# Side-chain replacements in a minibinder against a bacterial growth inhibitor

Target, a bacterial growth inhibitor: MLSIFEHGDVVYLNFDPSHRHEPAGWHYAVVISPFRVNNMTALTLVAPITSSDNGFPLHVRIADGNPIAGFVQVEGLRSLDLGWHESHGVLRHIGALDDDTMERVMGMIAIYTGLDQT

Starting minibinder, 67 residues: MLKFSEEESQKITSAMIMLATGLSTPEQKQKALDDLDEIERYQAEELGDEEAAEFIRALRKILEEAN

Co-folded model of the target and the binder:
Amino acid sequence: MLSIFEHGDVVYLNFDPSHRHEPAGWHYAVVISPFRVNNMTALTLVAPITSSDNGFPLHVRIADGNPIAGFVQVEGLRSLDLGWHESHGVLRHIGALDDDTMERVMGMIAIYTGLDQT
Amino acid sequence: MLKFSEEESQKITSAMIMLATGLSTPEQKQKALDDLDEIERYQAEELGDEEAAEFIRALRKILEEAN
């Protein structure tokens, strides 16, 4: 009930060490899904944040003035039970990304997934 | 902790993306709803995981009511 995750929130969490599509260890991520969905489903859509500028076209640079620097990795979108991470002490709330950065993230997600077209 | 297979996780994530963006064609939305029905049924009937099935049911209901 008390897991409050808002669109644009930045979290720092320890991903499951299972290595199929999830990196091991502690990682930054930004919450993509809106609060109503996060609260009602117990699932939260997140995108990882990396410090690496590898030139991937799906990375979105975080604008200056945000609580964290780096690149939002749209290709790494995943759904997690963040309430579990928080209740087990393996998640920290960091801050939130500004609206301009989040708008660019959402635009890239729409392009990446093809949901704005057939 | 809720755990889904990689295939289930991809389908769940697709539905979550549709909800986060507010974007889908009717065909994409219907496919996502069908996939969630399959996951719900599998979790409840094959795995006996009522908690996971309930969360998928909630997600499906929200998606069905969205544009």
């Amino acid at each position: 009930m008390l897991s409050i995750f808002e669109h644009g929130d930045v979290v720092y969490l320890n991903f499951d060490p299972s290595h199929r599509h999830e990196p091991a260890g502690w990682h930054y991520a930004v919450v993509i899904s809106p609060f109503r969905v996060n609260n009602m489903t117990a699932l939260t859509l997140v995108a990882p944040i990396t410090s690496s500028d590898n030139g991937f076209p799906l990375h979105v640079r975080i604008a200056d003035g945000n609580p964290i620097a780096g690149f939002v990795q749209v290709e790494g979108l995943r759904s997690l039970d963040l309430g579990w991470h928080e209740s087990h002490g393996v998640l920290r709330h960091i801050g939130a990304l500004d609206d301009d950065t989040m708008e660019r993230v959402m635009g890239m997600i729409a392009i990446y997934t093809g949901l704005d077209q057939t | 902790m809720l755990k889904f297979s990689e295939e289930e996780s991809q389908k769940i994530t697709s539905a979550m993306i549709m909800l986060a963006t507010g974007l889908s064609t009717p065909e994409q939305k219907q496919k996502a709803l069908d996939d969630l029905d399959e996951i719900e049924r599998y979790q409840a009937e094959e795995l006996g995981d009522e908690e996971a099935a309930e969360f998928i049911r909630a997600l499906r209901k929200i998606l069905e009511e969205a544009n």

The target site combines a largely nonpolar patch (P34, V37, M40, L43, L45), a strand carrying R78 and S79, and a second hydrophobic surface (M106, I109, A110, L115). The binder presents mainly its first and third helices.

Every structure and binding outcome described here is computed rather than measured. Each step is compared with the baseline, the best design up to that point, and only replacements that improve on it are carried forward.

## M16→A

M16→A is predicted to weaken binding greatly. In the baseline, this first-helix methionine lies against target V37, L43, T44 and L45; with alanine, the binder cannot be placed reliably. A methyl group is probably too short to cover the patch that the flexible methionine fills.

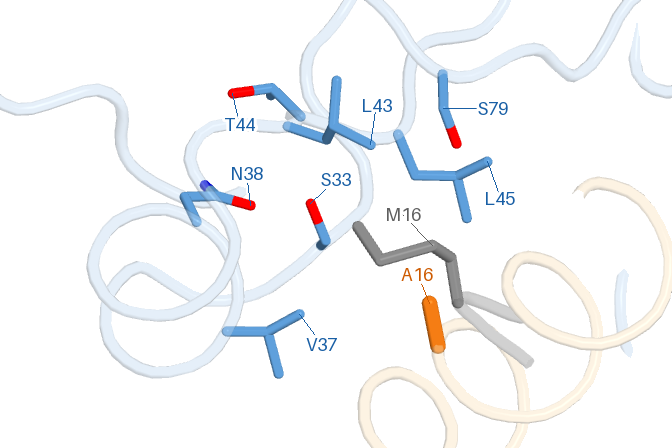
M16→A beside target V37, L43 and L45, with the old side chain gray, the new one orange and target residues blue. The close-ups each come from a single predicted structure, whose polar contacts are dashed; the discussion ignores those that don't recur across predictions.

## I12→F

I12→F comes out far behind in the prediction. The first-helix isoleucine only grazes target L43 and S79, yet the variant has no dependable binding mode. A bulky ring may crowd the interface or disturb the binder's own packing.

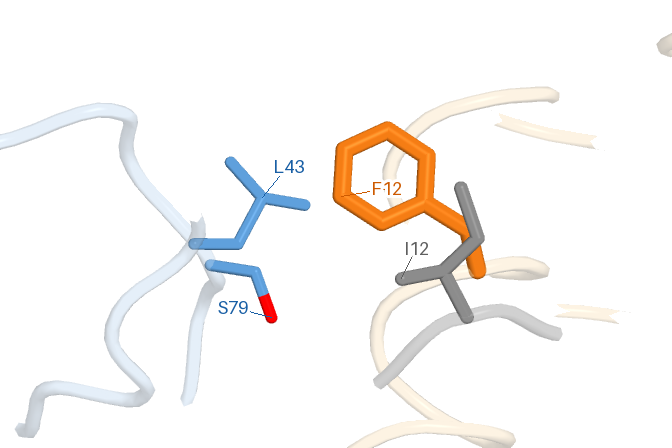
I12→F with target L43 and S79.

## I17→S + A20→T + L23→W

The predicted effect of I17→S + A20→T + L23→W is strongly negative. On the binder's first helix, I17 meets target L45, L77 and T113, and A20 meets I32 and S33; loop residue L23 rests on target L115 and D116. The variant yields no convincing complex. Lost hydrophobic surface and added bulk are both plausible causes.

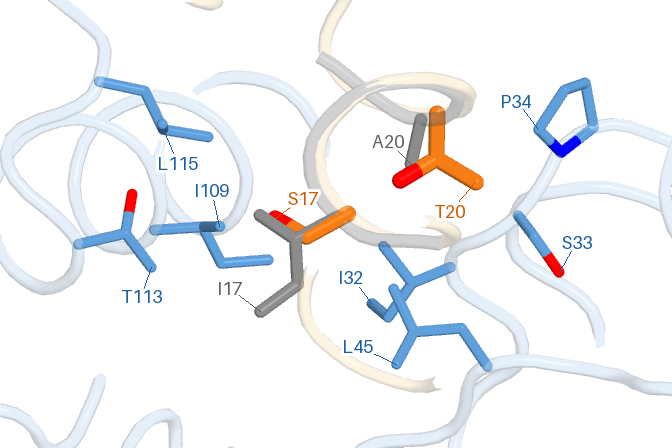
I17→S and A20→T overlaid on the baseline pose, near target I32, S33, L45 and T113.

## T13→N + A58→L

Predicted affinity increases with T13→N + A58→L, and both enter the baseline. On the first helix, threonine touches target L77 and hydrogen-bonds to the backbone and side chain of S79. Asparagine keeps those bonds, adds one to the L77 backbone and contacts R78; its amide, both donor and acceptor, seems suited to exposed backbone.

Third-helix position 58 only brushes target M40 and T41 with either residue. Elsewhere, binder E65 gains a salt bridge to target R36, so the benefit may have several sources.

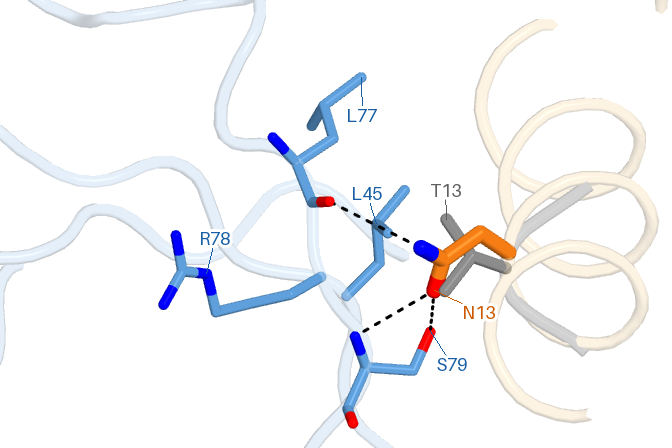
T13→N with target L45, L77, R78 and S79.

## M16→Y + T21→K + L59→K

With M16→Y + T21→K + L59→K, predicted affinity decreases sharply. No reliable arrangement remains. A rigid tyrosine replaces the methionine on the target's V37 and L43 patch, while lysines replace first-helix T21, near target M106 and I109, and third-helix L59, near target V37, T41 and L43. Either poor shape or charge beside nonpolar surface could be responsible.

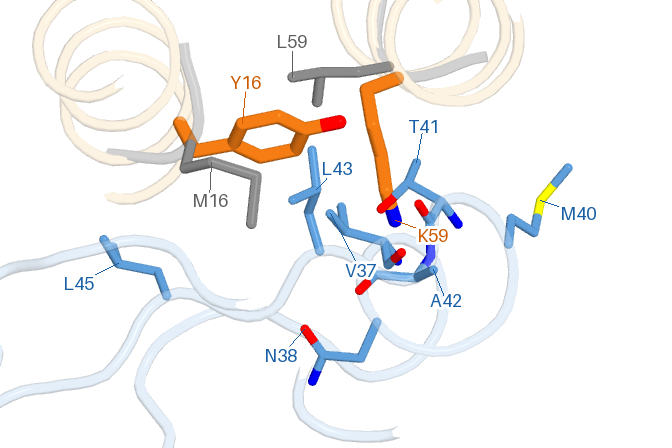
M16→Y and L59→K overlaid on the baseline pose, near target V37, T41 and L43.

## F4→R + L23→P

F4→R + L23→P falls far behind in the prediction. Both are binder loop residues with light contacts, F4 to target L43 and L23 to target A110 and D116, and the variant finds no well-defined position. Arginine may be too polar for its surroundings, or proline may distort its loop.

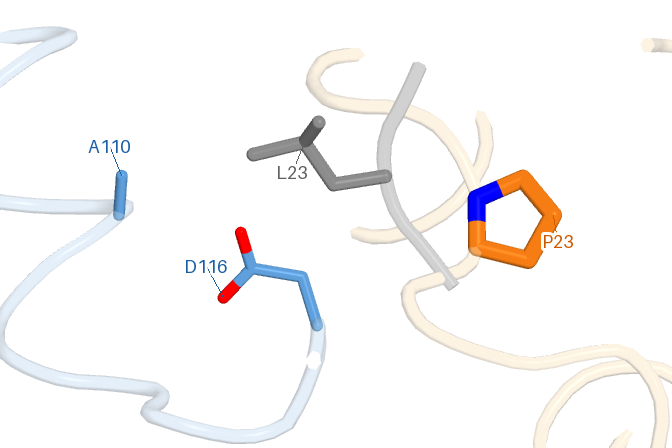
L23→P overlaid on the baseline pose, near target A110 and D116.

## I12→H

I12→H has a negative predicted effect. Histidine skims target L43 and S79 as isoleucine does, but neighbouring binder N13 loses its contact with target R78 and its bond to the S79 backbone. Together with the phenylalanine result, this suggests that rings fit position 12 poorly.

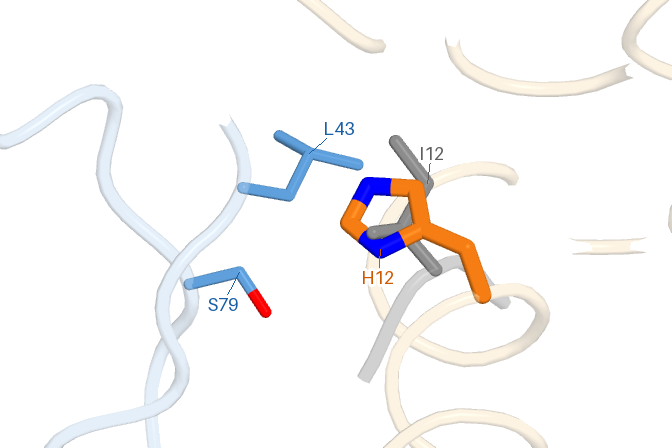
I12→H with target L43 and S79.

## L19→I + T21→L + K61→E

L19→I + T21→L + K61→E is predicted to strengthen binding, and all three are kept. On the first helix, I19 adds target P34 to the existing V37 contact. Where T21 scarcely reaches target M106 and I109, leucine settles against both, along with A110 and L115. Third-helix position 61 has no persistent target contact before or after. Greater hydrophobic burial is a likely explanation, although this step does not separate the contributions.

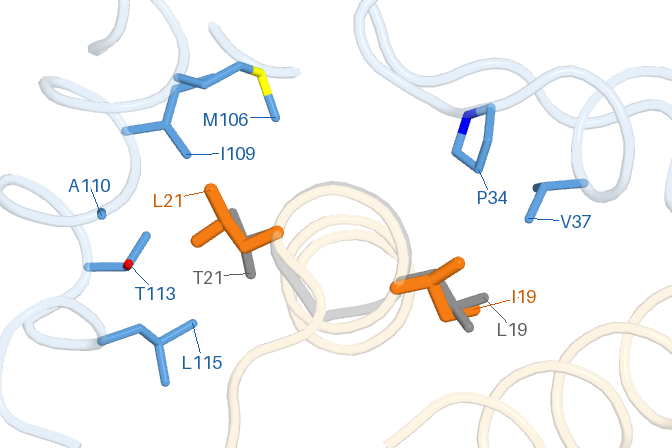
T21→L and L19→I with target P34, V37, M106, I109, A110 and L115.

## L58→A

L58→A leaves predicted affinity about unchanged, so leucine stays. In this baseline it lies against target M40; alanine barely reaches M40 and T41, while binder L59 gains contact with T41. This tolerance hints that N13 supplied the earlier gain from T13→N + A58→L.

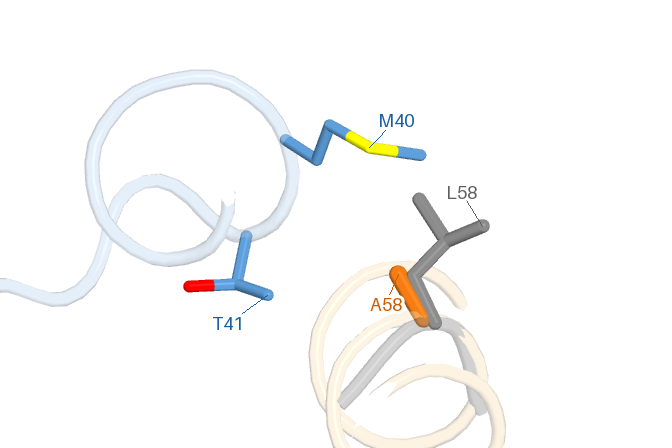
L58→A with target M40 and T41.

## L21→A

Predicted affinity decreases steeply with L21→A. Leucine's packing against target M106, I109, A110 and L115 shrinks to glancing contact with M106 and L115, and binder L23 also loses L115. This single replacement supports the inference that position 21 needs enough nonpolar bulk to cover that surface.

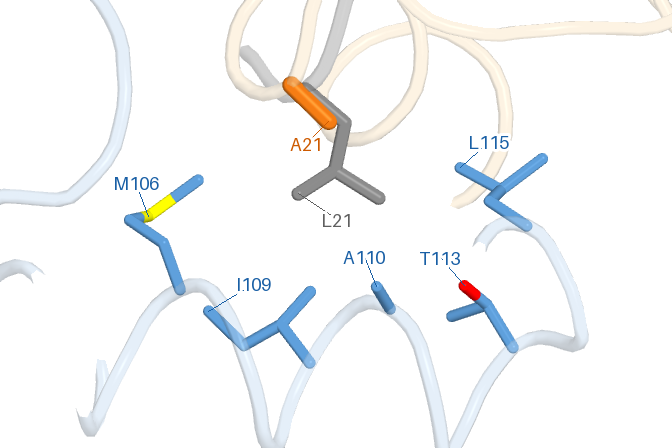
L21→A with target M106, I109, A110 and L115.

## K3→A + F4→K + F55→V

K3→A + F4→K + F55→V comes out behind in the prediction. Binder loop position 3 has no lasting target contact either way, whereas lysine at 4 gives up target L43. On the third helix, V55 meets target T41 and L43 in place of T41 and A42. Binder L2 also loses its backbone hydrogen bond to target D81. A loosened N-terminal loop may contribute to the loss.

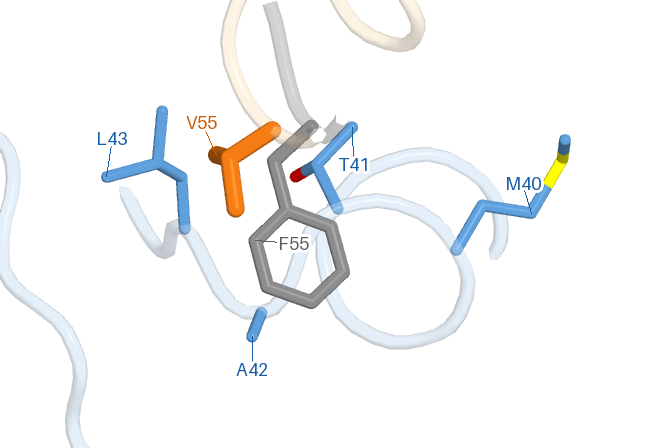
F55→V with target T41, A42 and L43.

## F55→M

The predicted effect of F55→M is roughly neutral, and phenylalanine is retained. Methionine touches target T41, A42 and L43 only lightly, binder N13 regains target R78, and the bond from binder L2 to target D81 disappears. Neither the ring nor that bond appears indispensable.

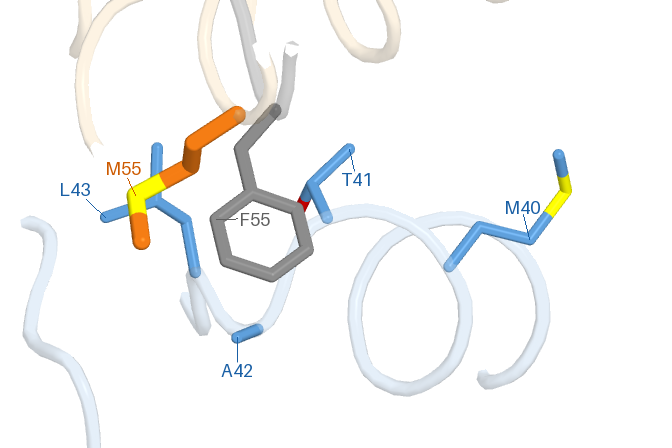
F55→M with target T41, A42 and L43.

## L21→F

L21→F is predicted to weaken binding substantially. The ring still contacts target M106, I109 and A110, but both it and binder L23 lose their packing against target L115. Binder N13 gains a bond to target L77, while binder L2 loses its bond to D81. Since alanine also fares badly, position 21 seems to depend on leucine's size and shape as well as its hydrophobicity.

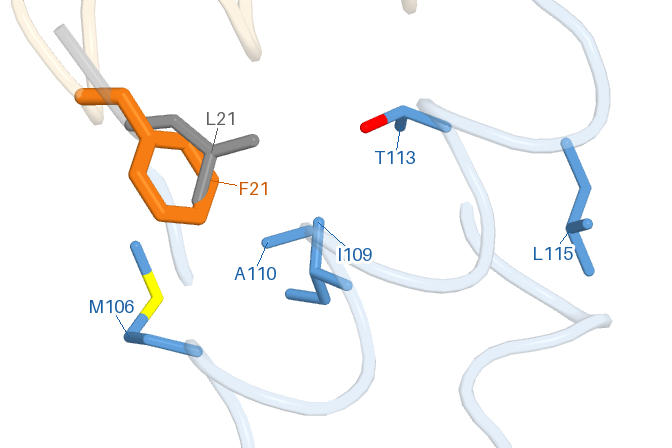
L21→F with target M106, I109, A110 and L115.

## I17→M + M18→A + T25→R

For I17→M + M18→A + T25→R, the predicted effect is strongly negative. Binder M17 keeps target L77 and T113 and adds I109, while first-helix position 18 remains at the margin of target L115. In the following loop, arginine trades threonine's contact with target T118 for a faint one with D116, and binder L23 loses L115. Disturbance of this loop may outweigh the added packing.

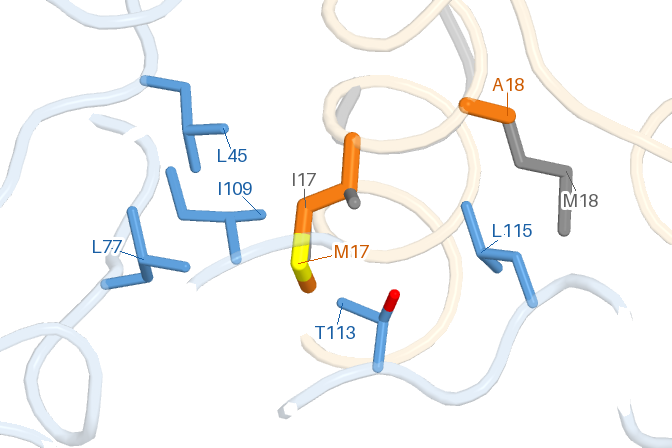
I17→M and M18→A with target L77, I109, T113 and L115.

## I56→G

I56→G comes out ahead in the prediction and joins the baseline. The third-helix isoleucine only brushes target L43, and glycine makes no stable contact. Binder N13 gains target L45, binder F55 moves from target A42 to L43, and binder M16 loses target T44. Binder E51 also approaches the like-charged target D81. The helices may settle differently, but glycine usually destabilizes a helix, and these contacts do not clearly explain the gain.

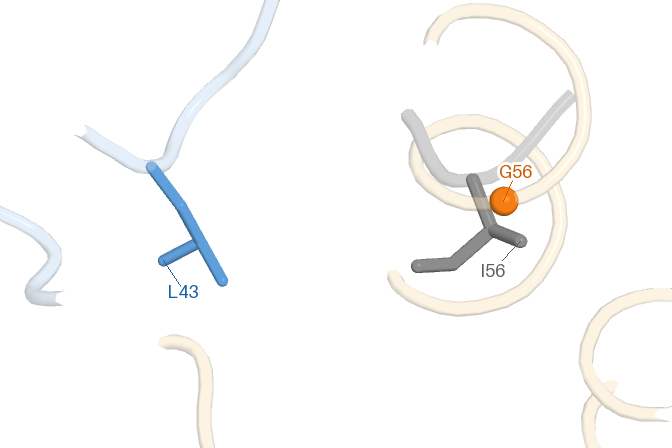
I56→G with target L43.

## L2→M + I19→T + Q28→E

Predicted affinity decreases greatly with L2→M + I19→T + Q28→E. In the baseline, binder loop residue L2 contacts target L43 and D81, I19 covers target P34 and V37, and second-helix Q28 skirts target L115 and T118. The variant cannot be positioned with confidence. Polar threonine on a nonpolar patch is one possible cause, though none is isolated.

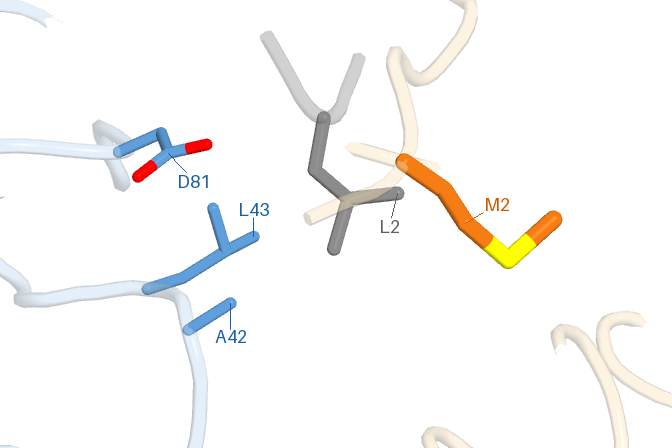
L2→M overlaid on the baseline pose, near target A42, L43 and D81.

## A20→Y + T25→L + I62→V

A20→Y + T25→L + I62→V ends far behind in the prediction. Alanine lightly touches target I32, S33, P34 and M106; tyrosine presses against P34, M106 and H7, and hydrogen-bonds to H7. Binder L25 keeps target T118, but third-helix V62 retains only target M40, losing R36 and V37.

Binder I17 also shifts from target L77 to L45 and L115, and hydrogen bonds to target D81 and the S79 backbone vanish. Tyrosine may win its contacts by displacing the helix, and the smaller valine may add to the cost.

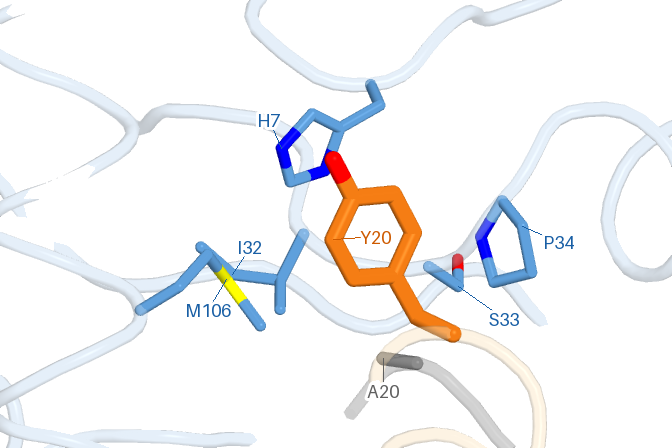
A20→Y with target H7, P34 and M106.

## Q28→V + E65→Y

Q28→V + E65→Y has a large negative predicted effect. Binder Q28 is peripheral to target L115 and T118, whereas third-helix E65 forms a salt bridge with target R36 that tyrosine cannot reproduce. No trustworthy complex emerges. Losing the charge pair is a plausible cause, but valine may also matter.

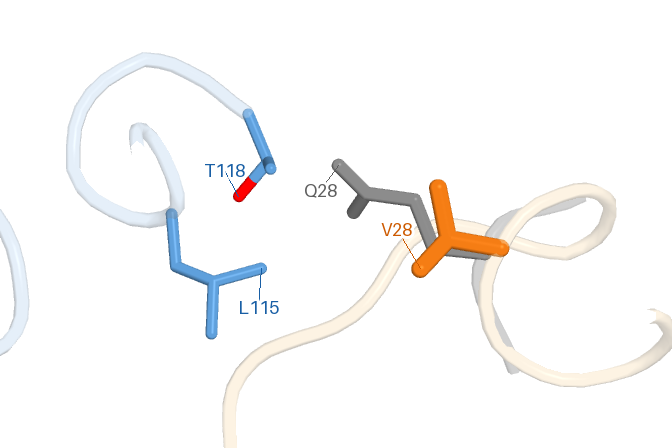
Q28→V with target L115 and T118.

## T13→N + L19→I + T21→L + I56→G + A58→L + K61→E

The best design carries these six replacements. It comes out far ahead of the start in the prediction, with a confidently modelled interface.

Final sequence: MLKFSEEESQKINSAMIMIALGLSTPEQKQKALDDLDEIERYQAEELGDEEAAEFGRLLREILEEAN

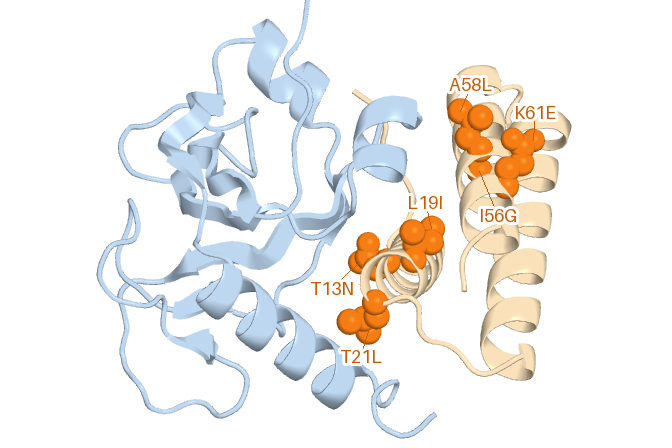
The final complex, with the target pale blue, the binder pale orange and side chains that differ from the start as orange spheres.

## What the target wants from a binder

The predictions favor a first helix that spans both hydrophobic surfaces with closely fitting side chains. The clearest evidence is for flexible M16 against target V37, L43 and L45, and for L21 against target M106, I109, A110 and L115. Combined steps also support an amide at binder position 13 to hydrogen-bond with target S79, isoleucines at 17 and 19, and a small residue at 20.

Around this core, the favored binder keeps nonpolar L2 and F4 on target L43, L23 on target L115, I62 on target V37 and M40, and acidic E65 opposite target R36, although none of these is tested alone. Binder position 55 tolerates methionine, 58 tolerates alanine, and 56 prefers glycine to isoleucine for unclear reasons.

The predictions disfavor alanine at binder positions 16 and 21, rings at 12 and 21, and, less certainly, polar or charged side chains facing the hydrophobic patches.